# Side-chain replacements in a nanobody designed against TIM50

The target was the FCP1 homology domain of mitochondrial import inner membrane translocase subunit TIM50 from Caenorhabditis elegans.

Target sequence: YLQPKYTIVIELKNILVHPEWTYKTGYRFLKRPALDYFLDVIGYPNFEVVIYSSESMMTAAPVVDSFDPKQRIMYKLFRDCTKYMNGHHVKDLSKLNRDLSKVIYIDFDAKSGQLNPENMLRVPEWKGNMDDTSLVDLAELLKTI

Starting nanobody, numbered sequentially along the chain: EVQLVESGGGVVQPGGSLRLSCAASGFTIGDYNLYWYRQAAGIERELIASISTEGSTDYVDSVKGRFTISRDNSENTMYLQMNSLRAEDTGLYYCAAAHDEYSFTIEMYWGQGTLVTVSS

Here is the predicted structure of the unmutated complex.
Amino acid sequence: YLQPKYTIVIELKNILVHPEWTYKTGYRFLKRPALDYFLDVIGYPNFEVVIYSSESMMTAAPVVDSFDPKQRIMYKLFRDCTKYMNGHHVKDLSKLNRDLSKVIYIDFDAKSGQLNPENMLRVPEWKGNMDDTSLVDLAELLKTI
Amino acid sequence: EVQLVESGGGVVQPGGSLRLSCAASGFTIGDYNLYWYRQAAGIERELIASISTEGSTDYVDSVKGRFTISRDNSENTMYLQMNSLRAEDTGLYYCAAAHDEYSFTIEMYWGQGTLVTVSS
Repeated sequence: YLQPKYTIVIELKNILVHPEWTYKTGYRFLKRPALDYFLDVIGYPNFEVVIYSSESMMTAAPVVDSFDPKQRIMYKLFRDCTKYMNGHHVKDLSKLNRDLSKVIYIDFDAKSGQLNPENMLRVPEWKGNMDDTSLVDLAELLKTI
Repeated sequence: EVQLVESGGGVVQPGGSLRLSCAASGFTIGDYNLYWYRQAAGIERELIASISTEGSTDYVDSVKGRFTISRDNSENTMYLQMNSLRAEDTGLYYCAAAHDEYSFTIEMYWGQGTLVTVSS
């Protein structure tokens, strides 16, 4: 294993998956269109991919296992790895032991990234729209770096 | 109608053994990753063991070597063999299933829980 030059840190909820509850199916997660393609493009050796989620490990770990059976995600960090600040589970990128000039944090919520605002690539929140093409566009953007 | 039903909980002395079962109905477990969780009083539910569709297992350190997760796809049932039980293993044990596939959705199902009490 050779360390990729750049690290991509991504939130889970409303970036890659969207929780949905119905009386018929109960609790489930929608996968954002092109999720598998996105992970193939940005995975090793192109980037080190890290999930850093404000979600509990209890629910989020099985979800990541399900959509990433090829294990393109290198590390998974959940709520217990966040700092609770003013009602928010805030990511602390300084704990990654990486050169932060080479770290990109992708989320829709600026408060989640408030400790490292210079690293944040803020994207629109995904609320389960299945004709969305944003992950294809994001993969193309990330390839330019 | 999808259900997961745990059974096999009970009262046992320290050092004893129990075998928990998780019977699925309304779906076939063969395509699902399966999980055991436990919840002690006043503590958030924790994941303790997992088994993939291919049979690969993983455990948290506190149960490693004492607990064994297994699956029997022909009986649509998952098991947790618990040996060398300790007082700190006391809690409500839940099974869960998550779909290992390439569809547009991830299905996640939970059981109601079965109580395990380890006391002298």

All structures and binding changes described here were predicted computationally, not observed in experiments.

## Variant 1

S56→R in CDR2, with D100→F and M108→I in CDR3, pushed predicted binding downward. Binder D100 had only grazed target S66, whereas F100 lay against target S66, F67 and P69. Binder I108 made only light contacts where methionine had rested on target P62, and R56 just reached target Q71. These mixed changes did not clearly explain the decline, and the starting design remained the running best.

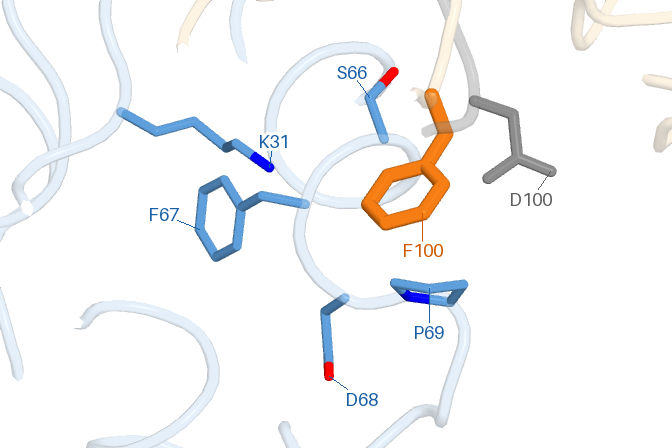
D100→F, with the old side chain in gray, the new one in orange, and target residues including S66, F67 and P69 in blue. These views use one predicted model apiece and draw its polar contacts as dashes; the discussion ignores those that don't recur across predictions.

## Variant 2

For the CDR3 variant carrying D100→W, E101→Y, Y102→W and E107→Q, modelled binding was far weaker than that of the running best. It could not be placed reliably on the target. Losing the salt bridge from binder E107 to target R28 while crowding three large rings together may have disrupted the loop, but no single cause was isolated.

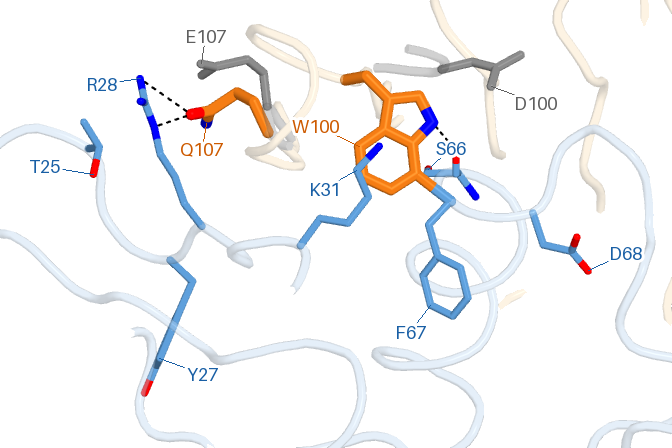
D100→W and E107→Q near target R28, K31 and S66, with the old binder laid onto the new pose.

## Variant 3

With Y102→N and F104→S swapped into CDR3, the nanobody was predicted to bind much like the running best, which was retained. Position 102 gave up only faint contacts. Binder S104 lost the ring's packing on target M130 but kept the hydrogen bond to target K31, which joins the two backbones and needs no particular side chain.

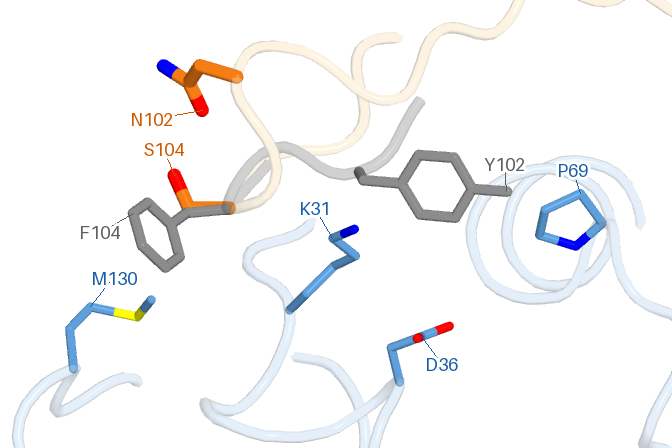
F104→S and Y102→N with target K31, P69 and M130.

## Variant 4

Relative to the running best, Y35→I in CDR1 and H99→Y in CDR3 made a far poorer predicted binder. Binder Y35 had covered target P62 and hydrogen-bonded to target D65, while H99 had skimmed target S66. No dependable pose emerged. A β-branched residue at 35 may fit this helix badly, although added bulk at 99 could also have contributed.

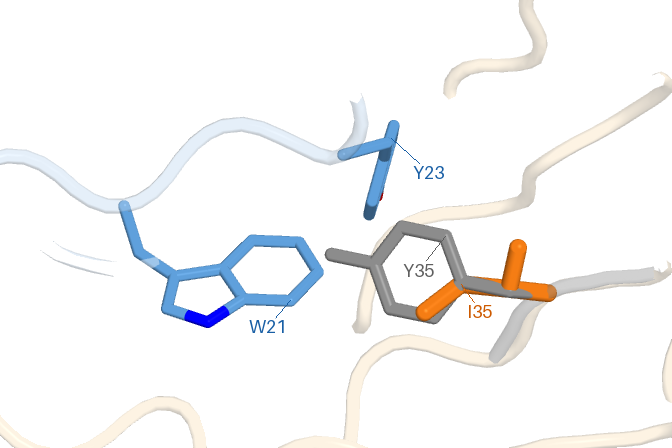
Y35→I near target W21 and Y23, with the old binder superimposed on the new pose.

## Variant 5

N33→Y and Y35→V, both in CDR1, drove computed binding sharply downward. Binder N33 had lightly touched target D65 and S66, and the new binding geometry was uncertain. This second setback with a β-branched residue at 35 suggested that such side chains cannot replace tyrosine against target P62.

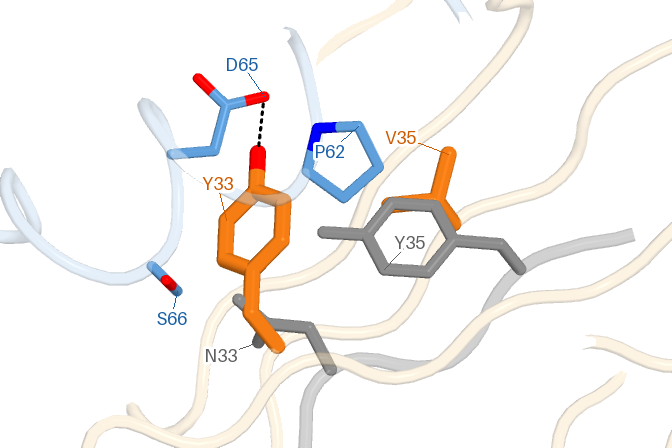
N33→Y and Y35→V with target P62, D65 and S66.

## Variant 6

The CDR3 variant with H99→Q and F104→V had predicted binding on par with the running best and was not adopted. Binder Q99 gained a backbone hydrogen bond with target S66, while V104 lost target M130 but stayed bonded to target K31. Elsewhere, a salt bridge from binder E1 to target K24 appeared, and binder E101 approached the like-charged target D36. Gains and losses may have cancelled.

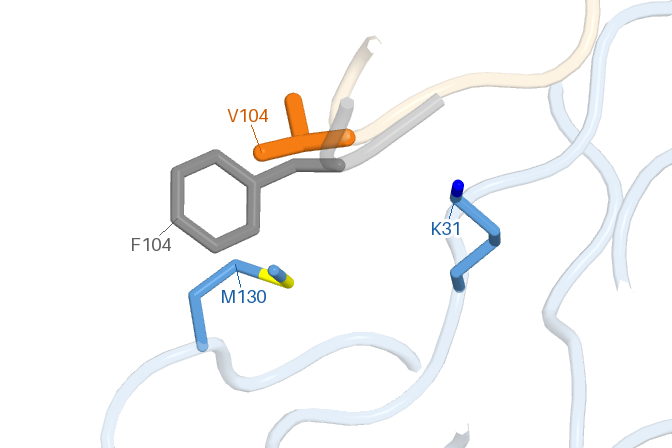
F104→V with target K31 and M130.

## Variant 7

Swapping T105→E and M108→L into CDR3 left modelled binding about level with the running best. Binder E105 turned glancing contacts into packing on target R28 and L30, with a salt bridge to the arginine. Binder L108 reached target F29 and T59 as well as P62. The added contacts brought no evident benefit, and neither replacement was kept.

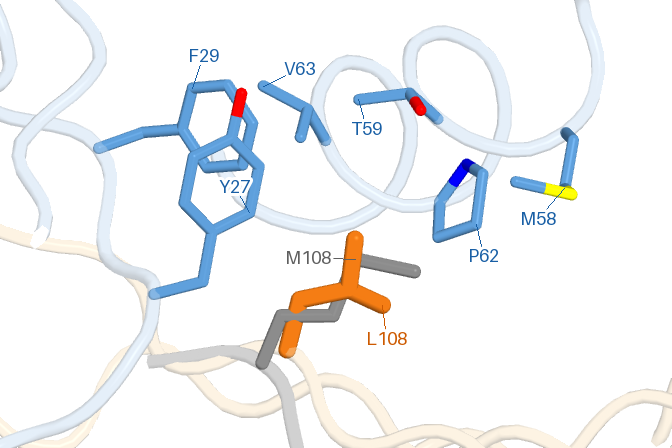
M108→L with target F29, T59 and P62.

## Variant 8

Compared with the running best, E101→S and F104→W in CDR3 made a better predicted binder. Position 101 had no stable contact before or after. Binder W104 preserved the interactions with target K31 and M130, and binder Y35 gained packing on target D65. A larger ring or the removal of a charge may have helped, but the contacts did not settle this. Both replacements were carried forward.

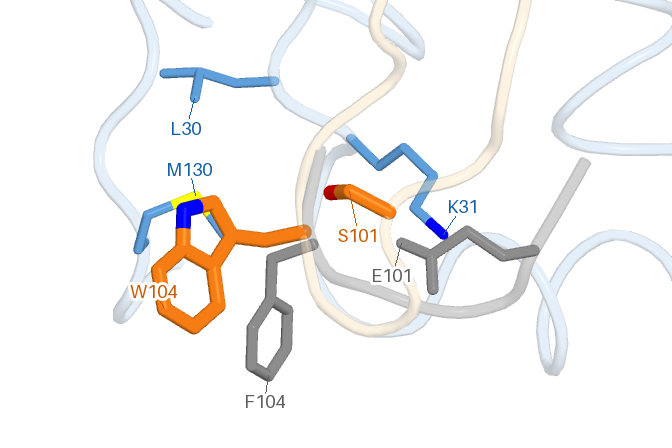
F104→W and E101→S with target L30, K31 and M130.

## Variant 9

Together, H99→G, D100→F and M108→I in CDR3 pushed predicted binding strongly upward. Binder position 100 exchanged a salt bridge with target K31 for packing against target K31, S66 and F67, where the lysine's aliphatic stem and the phenyl ring offer nonpolar surface. Binder I108 kept target T59 and P62 but lost V63, and G99, like histidine, only brushed target S66.

F100 and I108 had also appeared in the weaker variant 1, so context evidently mattered. Glycine may have given the loop room to seat F100, although the two designs differed elsewhere too. This variant became the running best.

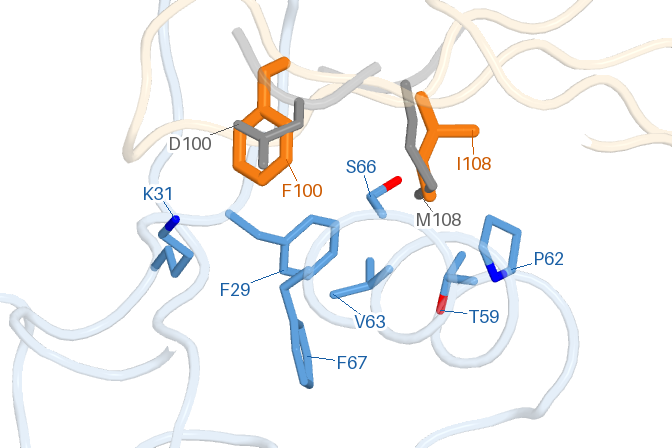
M108→I and D100→F with target K31, T59, P62, S66 and F67.

## Variant 10

For the CDR3 variant combining S101→E, W104→S and I108→L, computed binding was weaker than that of the running best. Binder S104 lost target M130, L108 lost target P62, and E101 merely grazed target K31. Binder F100 also shifted from target K31 and F67 toward P69, and the salt bridge from binder E107 to target R28 disappeared. The decline plausibly reflected loosening at several points along the loop.

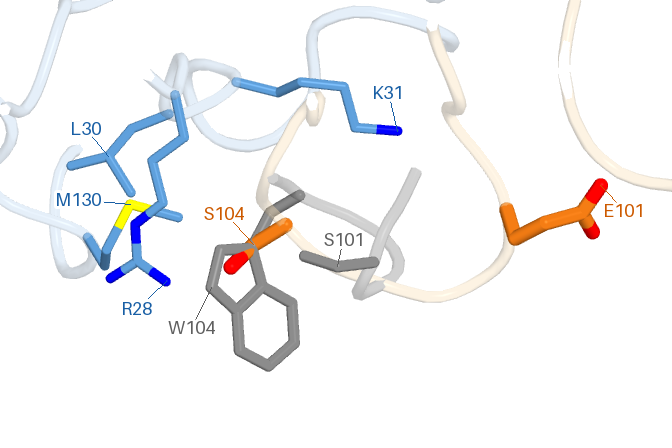
W104→S and S101→E with target R28, K31 and M130.

## Variant 11

With E54→P and D58→G in CDR2 and F100→Y and W104→D in CDR3, the nanobody ended up a weaker predicted binder. Neither CDR2 position held a steady contact, and binder D104 retained target K31 and M130. Binder Y100 hydrogen-bonded to the backbone of target S66 and F67 but stopped packing on F67. That nonpolar contact may have been worth more than the new bonds, though an altered CDR2 backbone could also have been responsible.

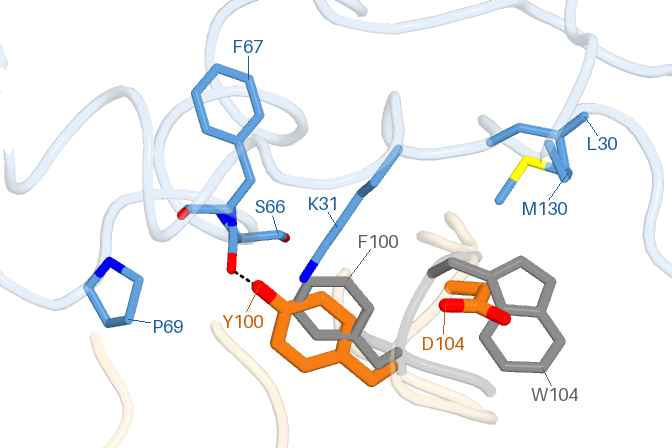
F100→Y and W104→D with target K31, S66, F67 and M130.

## Variant 12

Relative to the running best, the CDR3 reversions S101→E and W104→F gave an equivalent predicted binder. Binder E101 formed a salt bridge with target R28, which serine had scarcely reached, and F104 made the same contacts as tryptophan. The pair introduced in variant 8 thus seemed dispensable in the remodelled loop, but the running best was unchanged.

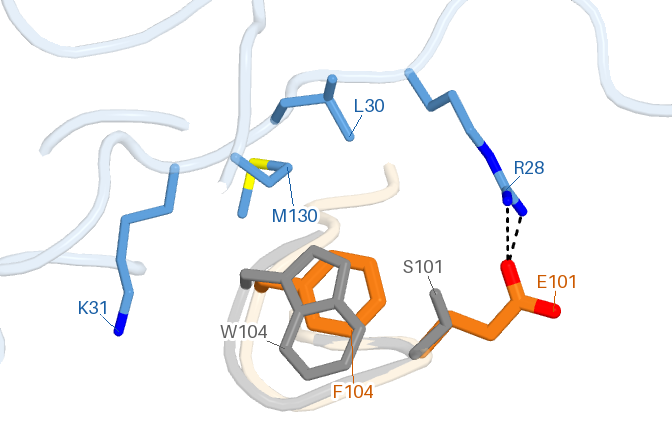
W104→F and S101→E with target R28, K31 and M130.

## Variant 13

Y35→M in CDR1, with Y102→D and S103→Y in CDR3, left predicted binding essentially unmoved, and the set was not kept. Binder M35 still lay on target P62 but lacked the hydrogen bond to target D65. Binder Y103 pressed more closely on target K31, while D102 had no stable contact. Covering the proline may therefore matter more than the hydrogen bond, unless Y103 compensated.

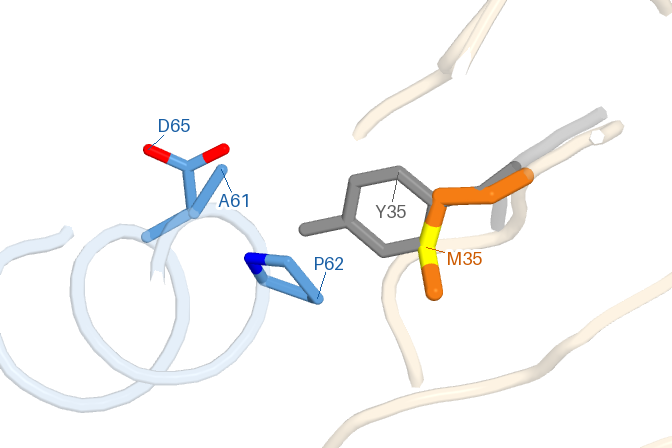
Y35→M with target A61, P62 and D65.

## Variant 14

The variant bearing Y35→T in CDR1 and W104→Y and Y109→N in CDR3 had far weaker modelled binding than the running best. Its pose was too uncertain to assign contacts. Binder Y109 had made no steady contact and position 104 had accepted varied residues, so the likeliest cause was another β-branched residue at 35, facing target P62.

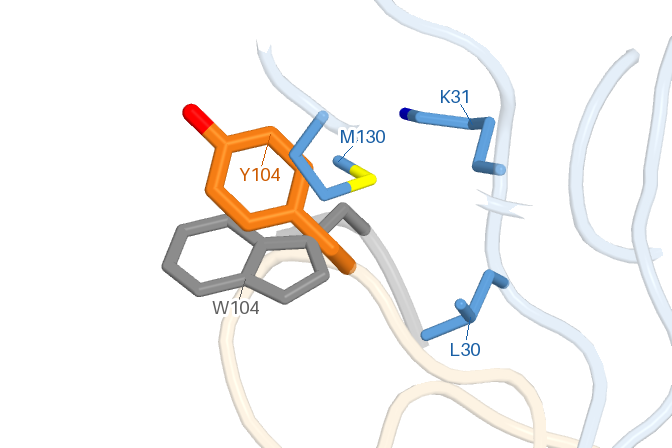
W104→Y with target L30, K31 and M130.

## Variant 15

After W104→D, T105→V and I108→L were swapped into CDR3, the nanobody was expected to bind like the running best, which stayed in place. Binder D104 traded target M130 for packing and a salt bridge with target K31, a plausible compensation. Binder V105 added target L30 to its contact with target R28, and L108 preserved packing on target T59 and P62.

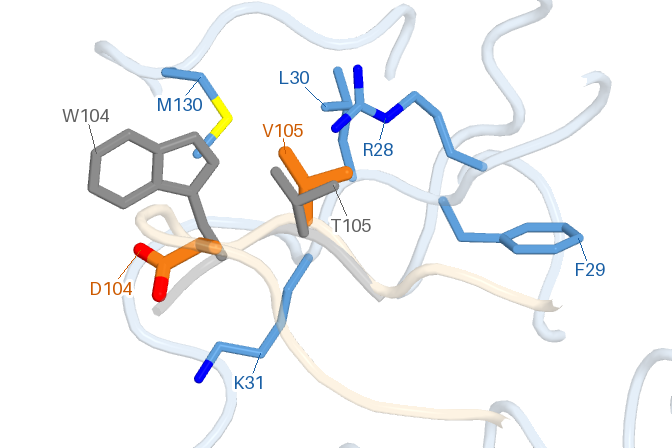
W104→D and T105→V with target R28, L30, K31 and M130.

## Variant 16

Against the running best, A98→Q and T105→D in CDR3 made a much poorer predicted binder. Binder A98 had sat against target P62 and T105 against target R28, and no trustworthy complex was obtained after the change. Because an acidic residue at 105 was tolerated in variant 7, crowding by glutamine at 98 seemed the more probable cause.

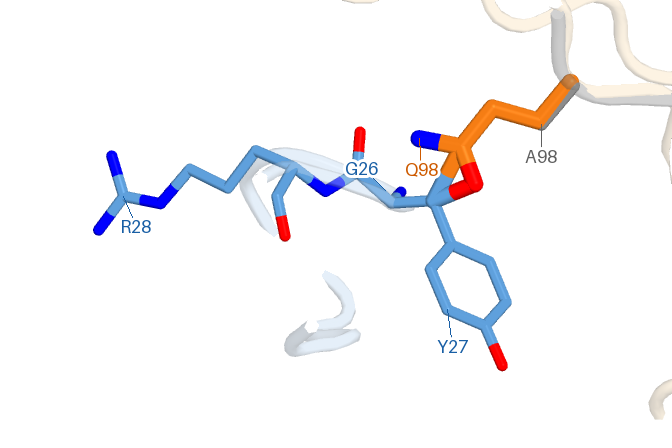
A98→Q near target G26, Y27 and R28, with the old binder overlaid on the new pose.

## Variant 17

G99→N, W104→V and I108→W in CDR3 sent computed binding steeply downward. The new contacts could not be established. Valine at 104 had been tolerated in variant 6, which pointed to tryptophan being too large for the space beside target T59 and P62, or to lost flexibility at binder position 99.

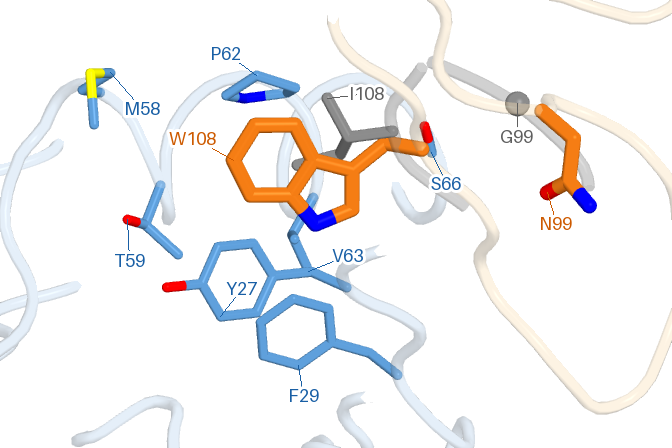
I108→W and G99→N with target F29, T59, P62 and S66.

## Variant 18

For the variant with S56→R in CDR2 and S101→E, W104→F and E107→V in CDR3, predicted binding was stronger than that of the running best. Binder V107 kept packing on target R28, while E101 took over the salt bridge to it. Binder F104 contacted target L30 as well as M130, and R56 lightly met target P69 and Q71, which serine had not reached.

The replacements at 101 and 104 had been neutral in variant 12, so the gain probably required R56, V107 or both. Valine may suit the aliphatic part of target R28 once another residue pairs with its charge. All four replacements were kept.

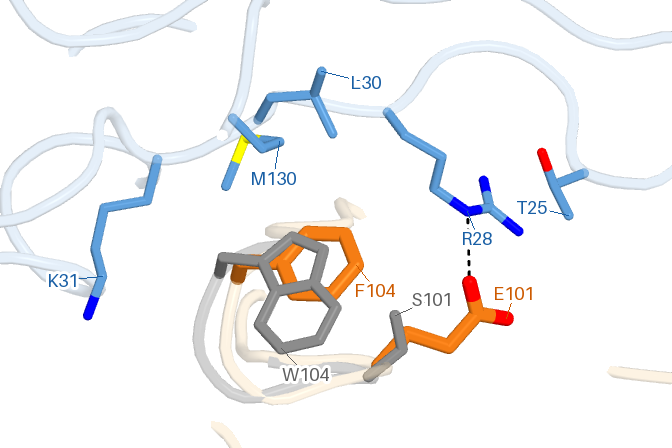
W104→F and S101→E with target R28, L30, K31 and M130.

## Final design and target preferences

Variant 18 was the best design overall, with far better predicted binding than the start. Its net replacements were S56→R, H99→G, D100→F, E107→V and M108→I.

Final sequence: EVQLVESGGGVVQPGGSLRLSCAASGFTIGDYNLYWYRQAAGIERELIASISTEGRTDYVDSVKGRFTISRDNSENTMYLQMNSLRAEDTGLYYCAAAGFEYSFTIVIYWGQGTLVTVSS

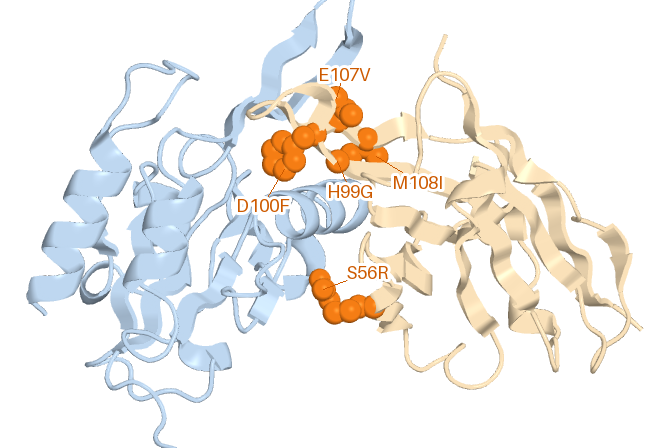
The whole final complex, with the target in pale blue, the binder in pale orange and side chains that differ from the start as orange spheres.

The predictions favored a binder that covered the target's helical surface with mostly nonpolar side chains. Framework Y37, R45 and W110 gathered on target M58 and L47 on target M57, although none was varied. Target P62 was covered by a tyrosine or methionine at binder position 35, a small alanine at 98 and a medium-sized hydrophobic residue at 108. Phenylalanine at 100, in a loop with glycine at 99, suited target K31, S66 and F67.

Along the target strand, binder residues 104 and 106 formed backbone hydrogen bonds with target K31 and F29, and the I106 side chain lay on target V63, S66 and F67. Position 104 was permissive, though aromatic in every running best. Target R28 was best served by an acidic residue at binder position 101 together with packing from T105 and V107.

The predictions disfavored β-branched residues at binder position 35, glutamine at 98, tryptophan at 108 and a run of large aromatics at 100–102. Each was tested only alongside other replacements, so these cautions remain inferences.